The target was a DUF2625 domain-containing protein from Campylobacter.

Target sequence: MKTLNELVNLEEPGWRLVKEWAAEAKNHFEILPRDERLAGEELVALQISTRSPMGAVVYESGGVLFYRGFVRLLGSGCDRMRRGLAGWNAKMMPDLPMQGWPYLIVADDVVGGVFAINDGGLGENAGVIYYLAPDTLEWEDTQLSYSDFVCWLFCGNVAKFYEPYFFEGWQDAVAKLGCDETFSFYPFSWSKEAQDMGVGALSQKAVSADESYRLMIEFVAKLGS

Starting minibinder: SELEELQAEFEGLSTIIYDDAEDKNVPGTVESVSLDPDGEFFIVQVTLDEDGSAVDFWLTRDRIQKGPDGKAYLYKDDADRPEAQ

All structures and binding outcomes here came from computational predictions of the complex, not from measurements.

The first variant put tyrosine in place of Ala54, on the binder's fourth strand, where alanine rested against the target's Glu30. Computed binding stayed about the same, and the starting design remained the current lead. Tyrosine lay against the same glutamate, so the larger ring apparently found nothing more to hold.

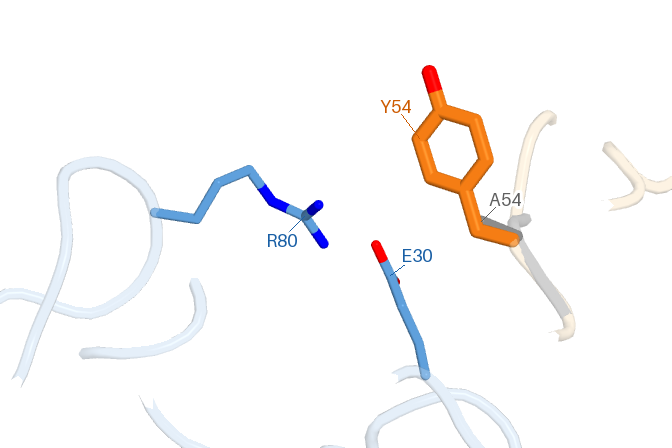
Tyrosine (orange) in place of the binder's Ala54 (gray), with target residues Glu30 and Arg80 (blue). Throughout, dashed lines are the polar contacts of just the one model drawn; some don't hold up in repeat predictions, and the text doesn't count them.

Next came lysine in place of Asp36, a binder loop residue that formed a salt bridge with the target's Lys19. This variant underperformed badly in silico, and no reliable binding pose emerged. Reversing the charge probably turned an attraction to Lys19 into a repulsion.

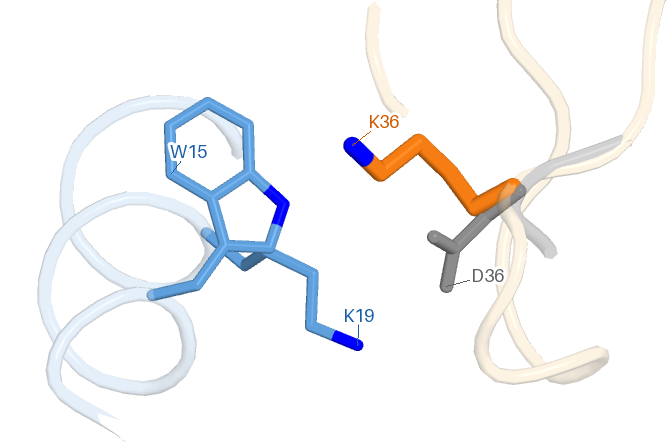
Lysine in place of Asp36, overlaid on the earlier pose beside the target's Trp15 and Lys19.

Proline in place of Asp36 changed the same partner of the target's Lys19. Computed binding fell steeply, and the binder again could not be placed with confidence. Proline is neutral, so repulsion could not explain both results. Losing the carboxylate was the likelier common cause, though proline may also have strained the loop.

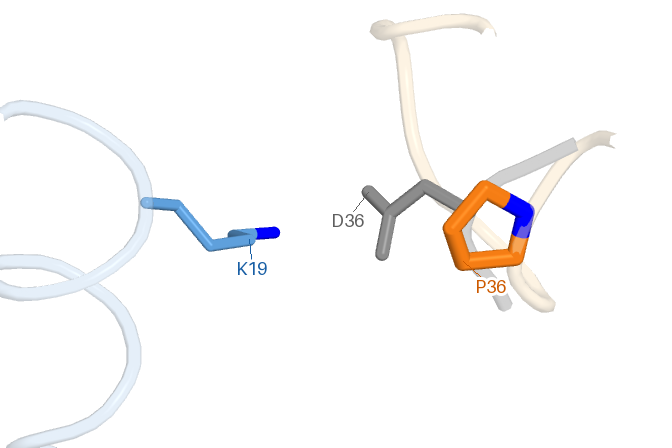
Proline in place of Asp36, overlaid on the earlier pose beside the target's Lys19.

Leucine went in place of Asp56 on the binder's fourth strand. The aspartate paired backbone to backbone with the target's Phe29, lay against Phe29 and Glu30, and hydrogen bonded to the backbone of Ile31. The variant underperformed by a wide margin in silico. It had no dependable pose to inspect, but a purely hydrophobic side chain may have been a poor neighbor for the polar backbone of this target strand.

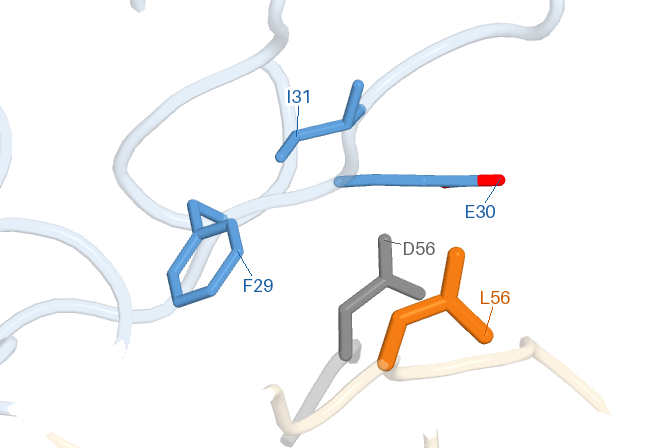
Leucine in place of Asp56, with the target's Phe29, Glu30 and Ile31.

Tyrosine in place of Asp51 altered a binder loop residue that made a salt bridge with the target's Arg68 and touched Ala175. Computed binding went up sharply, and this became the current lead. Tyr51 settled against Gln171 on a target helix. Elsewhere, the binder's Asp20 gained a hydrogen bond to target Tyr67, while its Ala21 and Ser53 met target Phe166 and Arg68, respectively. The ring's broad surface and the closer fit nearby plausibly outweighed the lost salt bridge.

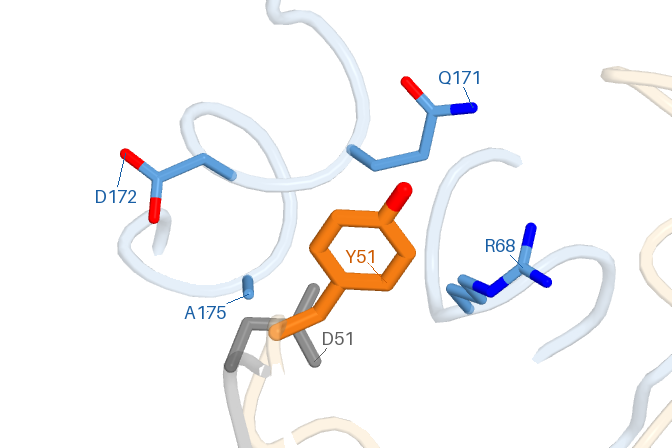
Tyrosine in place of Asp51, with the target's Arg68, Gln171, Asp172 and Ala175.

With Tyr51 carried forward, one variant combined tryptophan in place of Tyr18, alanine in place of Asp38 and glutamine in place of Lys76. Tyr18, on the binder's first strand, had a backbone hydrogen bond with target His28. In the binder's loops, Asp38 paired with target Lys19, and Lys76 hydrogen bonded to the backbone of target Ala25. Computed binding dropped far below the current lead's, with no trustworthy pose. Removing an acid beside Lys19 may have contributed, but the mutations' effects could not be separated.

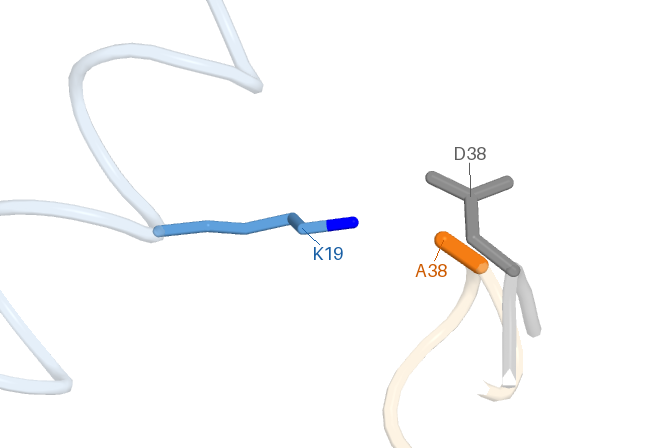
Alanine in place of Asp38, overlaid on the earlier pose beside the target's Lys19.

Glutamine in place of Asp56 revisited the binder position lying along the target's Phe29, Glu30 and Ile31. It roughly matched the current lead in silico and was not kept. Glutamine preserved aspartate's contacts, while the binder's Gln45 gained a hydrogen bond to target Glu30 and its Ala54 lost touch with that residue. Taken with the leucine result, this suggested that polarity mattered more here than charge.

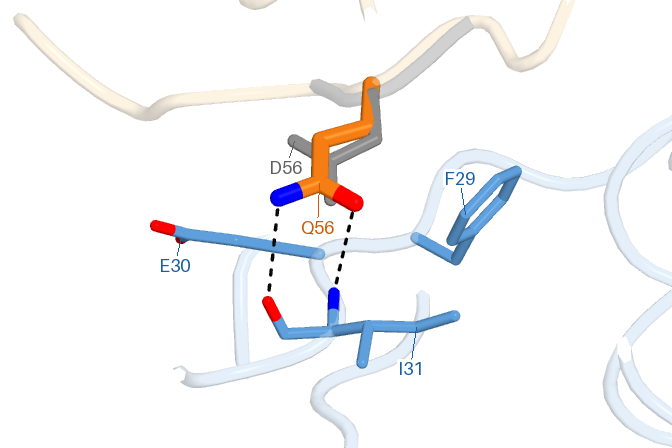
Glutamine in place of Asp56, with the target's Phe29, Glu30 and Ile31.

Threonine was then tried in place of Asp38, which formed a salt bridge from a binder loop to the target's Lys19. Computed binding went down a long way. Threonine still hydrogen bonded to Lys19, but a neutral hydroxyl was probably a weak substitute for a charge pair. The binder's Asp20 also lost its hold on target Tyr67, as did its Ala21 on target Phe166.

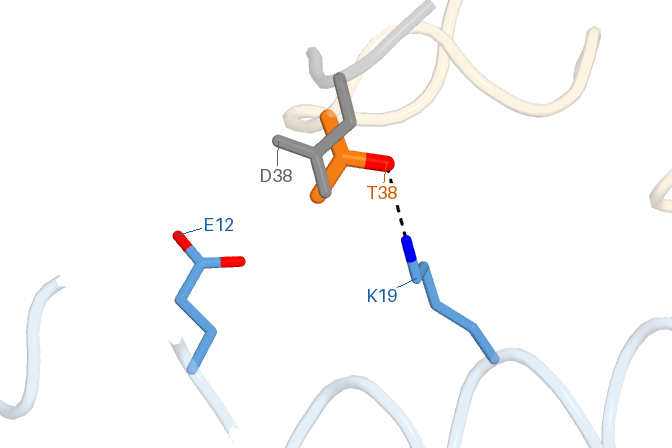
Threonine in place of Asp38, with the target's Glu12 and Lys19.

Another variant carried tyrosine in place of Asp20, tyrosine in place of Asp56 and phenylalanine in place of Trp58. The binder's loop residue Asp20 touched and hydrogen bonded to target Tyr67. On its fourth strand, Asp56 lay along target Phe29 to Ile31, and Trp58 covered target Lys19, Ala22, Ala23, Phe29 and Ile31. In silico, the combination underperformed heavily and gave no convincing pose. A smaller ring at 58 or crowding at 20 or 56 could each have been responsible.

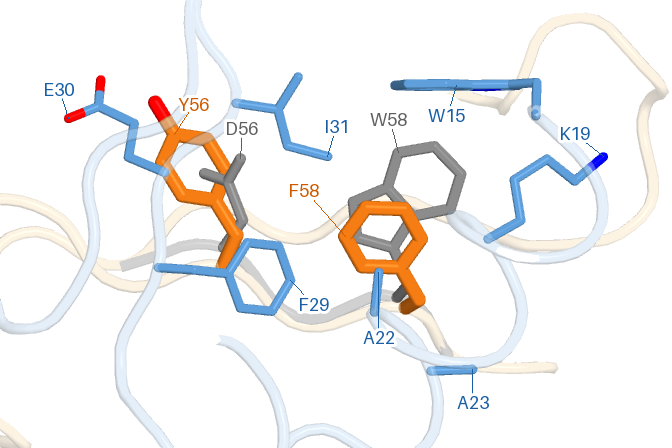
Phenylalanine in place of Trp58 and tyrosine in place of Asp56, overlaid on the earlier pose near the target's Lys19, Ala22, Phe29 and Ile31.

Asparagine in place of Asp38 exchanged the binder acid facing target Lys19 for an amide of similar size. The result was a large fall in computed binding. Asparagine hydrogen bonded to the target's Glu12 instead of pairing with Lys19. Since neither threonine nor asparagine could stand in, the negative charge itself seemed to be what counted.

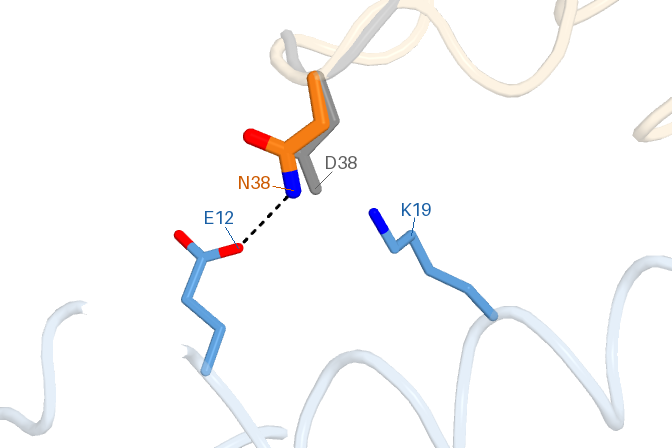
Asparagine in place of Asp38, with the target's Glu12 and Lys19.

Proline went in place of Asp20, the binder loop residue that leaned on the target's Tyr67 and hydrogen bonded to it. This variant outperformed the current lead in silico and replaced it. Pro20 kept the packing against Tyr67 without the hydrogen bond. Proline rings often sit well against aromatic side chains, and the restricted backbone may also have steadied the loop.

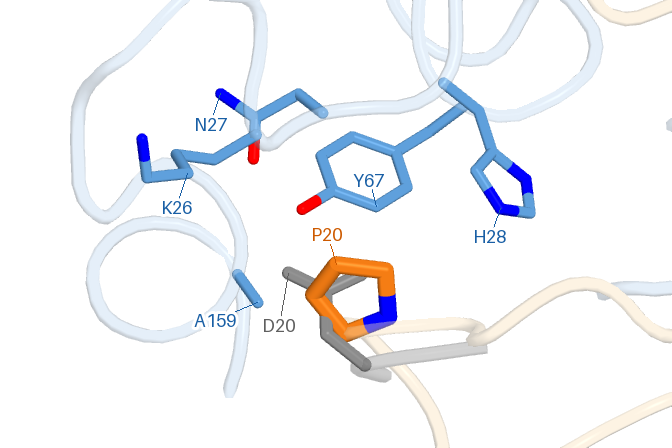
Proline in place of Asp20, with target residues including His28, Tyr67 and Ala159.

On the binder now carrying Pro20 and Tyr51, glutamine was put in place of Asp19. This first-strand residue touched the target's His28 and formed a salt bridge with Arg68. Computed binding declined sharply. Gln19 made a hydrogen bond to Arg68, and the binder's Pro20 picked up contact with His28, but these apparently did not make up for the lost charge pair.

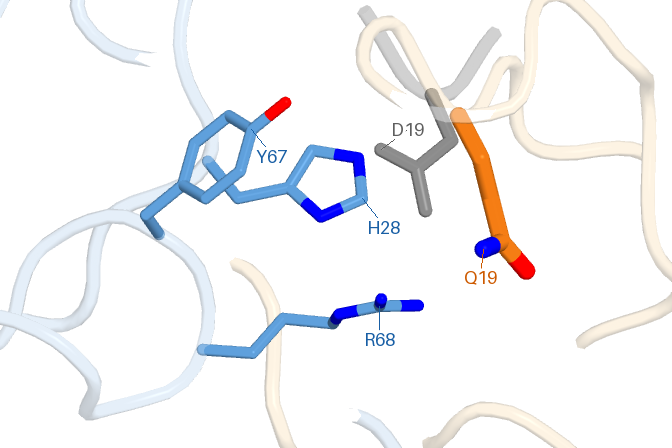
Glutamine in place of Asp19, with the target's His28, Tyr67 and Arg68.

Glutamine in place of Leu48, arginine in place of Val55 and tyrosine in place of Trp58 were tested together. Leu48, on the binder's third strand, only grazed target His28 and Arg68. On its fourth, Val55 met target His28, and Trp58 sat against target Lys19, Ala22, Phe29 and Ile31. The variant greatly underperformed in silico.

Locally, little changed: Gln48 brushed Arg68, Arg55 stayed on His28, and Tyr58 kept tryptophan's partners and added target Ala23. However, the backbone hydrogen bond to His28 moved from the binder's Tyr18 to its Ala54, binder Asp19 left His28, and binder Glu40 lost its salt bridge to Lys19. These indirect losses may explain the drop, though no single mutation could be blamed.

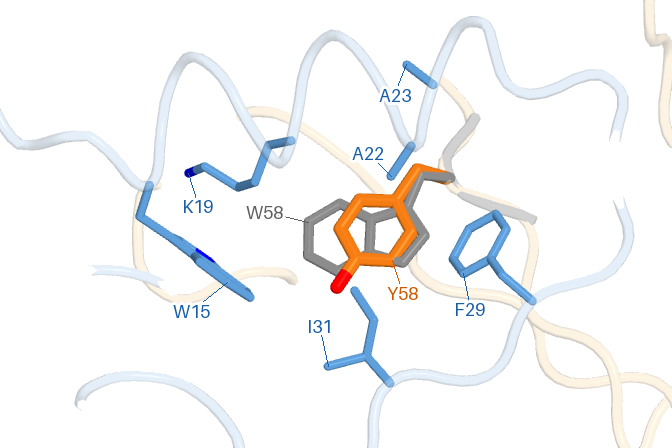
Tyrosine in place of Trp58, with the target's Trp15, Lys19, Ala22, Ala23, Phe29 and Ile31.

Phenylalanine in place of Lys76 changed a binder loop residue that hydrogen bonded to the backbone of target Ala23 and Ala25. Computed binding went down steeply. The ring only skimmed target Ala25, Lys26 and His28, and the binder shifted. Its Tyr18 lost the bond to His28, and its Asp19 traded target His28 and Arg68 for Gln171. Lysine's amine had probably helped fix the pose through backbone carbonyls, which a phenyl ring cannot hydrogen bond to.

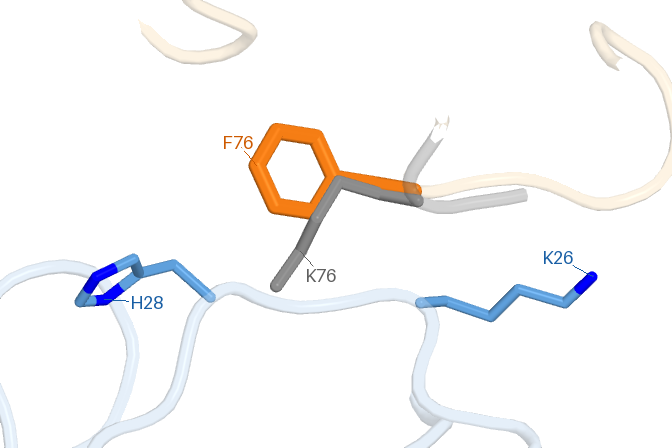
Phenylalanine in place of Lys76, with the earlier binder overlaid on the new pose near the target's Lys26 and His28.

A further variant had aspartate in place of Glu50, glutamine in place of Asp56 and phenylalanine in place of Tyr75. In the current lead, loop residues Glu50 and Tyr75 had no consistent target contact, while Asp56 still ran along target Phe29 to Ile31. Computed binding went up, and all three mutations were kept.

Asp50 formed a salt bridge with target Arg68 as the binder's Asp19 lost its own. Gln56 retained the strand contacts and added packing against Ile31, while Phe75 stayed off the interface. The binder's Glu22 also gained a hydrogen bond to target Trp170, and its Lys76 touched target Glu24. Gln56 alone had made little difference in an earlier background, so the new salt bridge was a plausible contributor, but the gain belonged to the set.

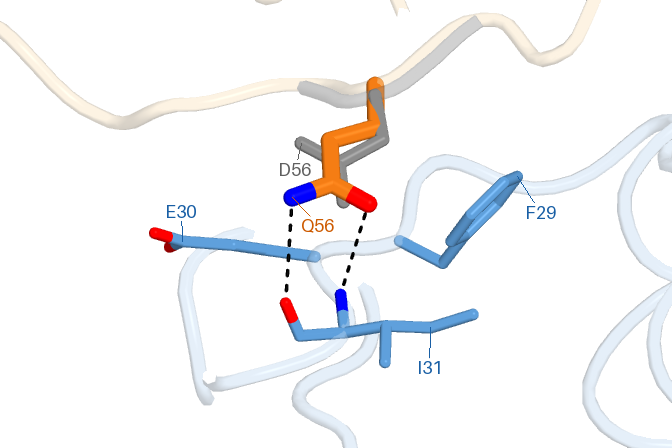
Glutamine in place of Asp56, alongside the target's Phe29, Glu30 and Ile31.

That variant was the best overall, carrying Pro20, Asp50, Tyr51, Gln56 and Phe75. It far outperformed the starting design in silico, with a confidently predicted interface.

Final sequence: SELEELQAEFEGLSTIIYDPAEDKNVPGTVESVSLDPDGEFFIVQVTLDDYGSAVQFWLTRDRIQKGPDGKAYLFKDDADRPEAQ

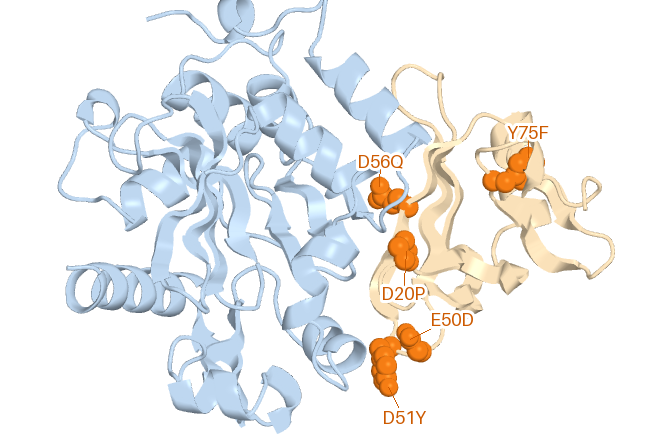
The final complex, with the target pale blue, the binder pale orange and the side chains that differ from the start as orange spheres.

For this target, the predictions favored acidic binder residues at 36, 38 and 40 around target Lys19, and an acid within reach of target Arg68, supplied from 19 or 50. They favored a polar residue at 56, either aspartate or glutamine, with its backbone paired to target Phe29, and lysine at 76 to reach the target backbone near Ala25. Packing was rewarded from proline at 20 against target Tyr67 and tyrosine at 51 against target Gln171 and Asp172. The best design also retained Tyr18 by target His28 and Trp58 between the target's helix and strand, although those were only ever mutated in combinations.

The changes to avoid, judging by predicted binding, were removing the charge at 36 or 38, neutralizing 19 with no other acid engaging Arg68, and putting hydrophobic side chains at 56 or 76, where the binder met the target's backbone.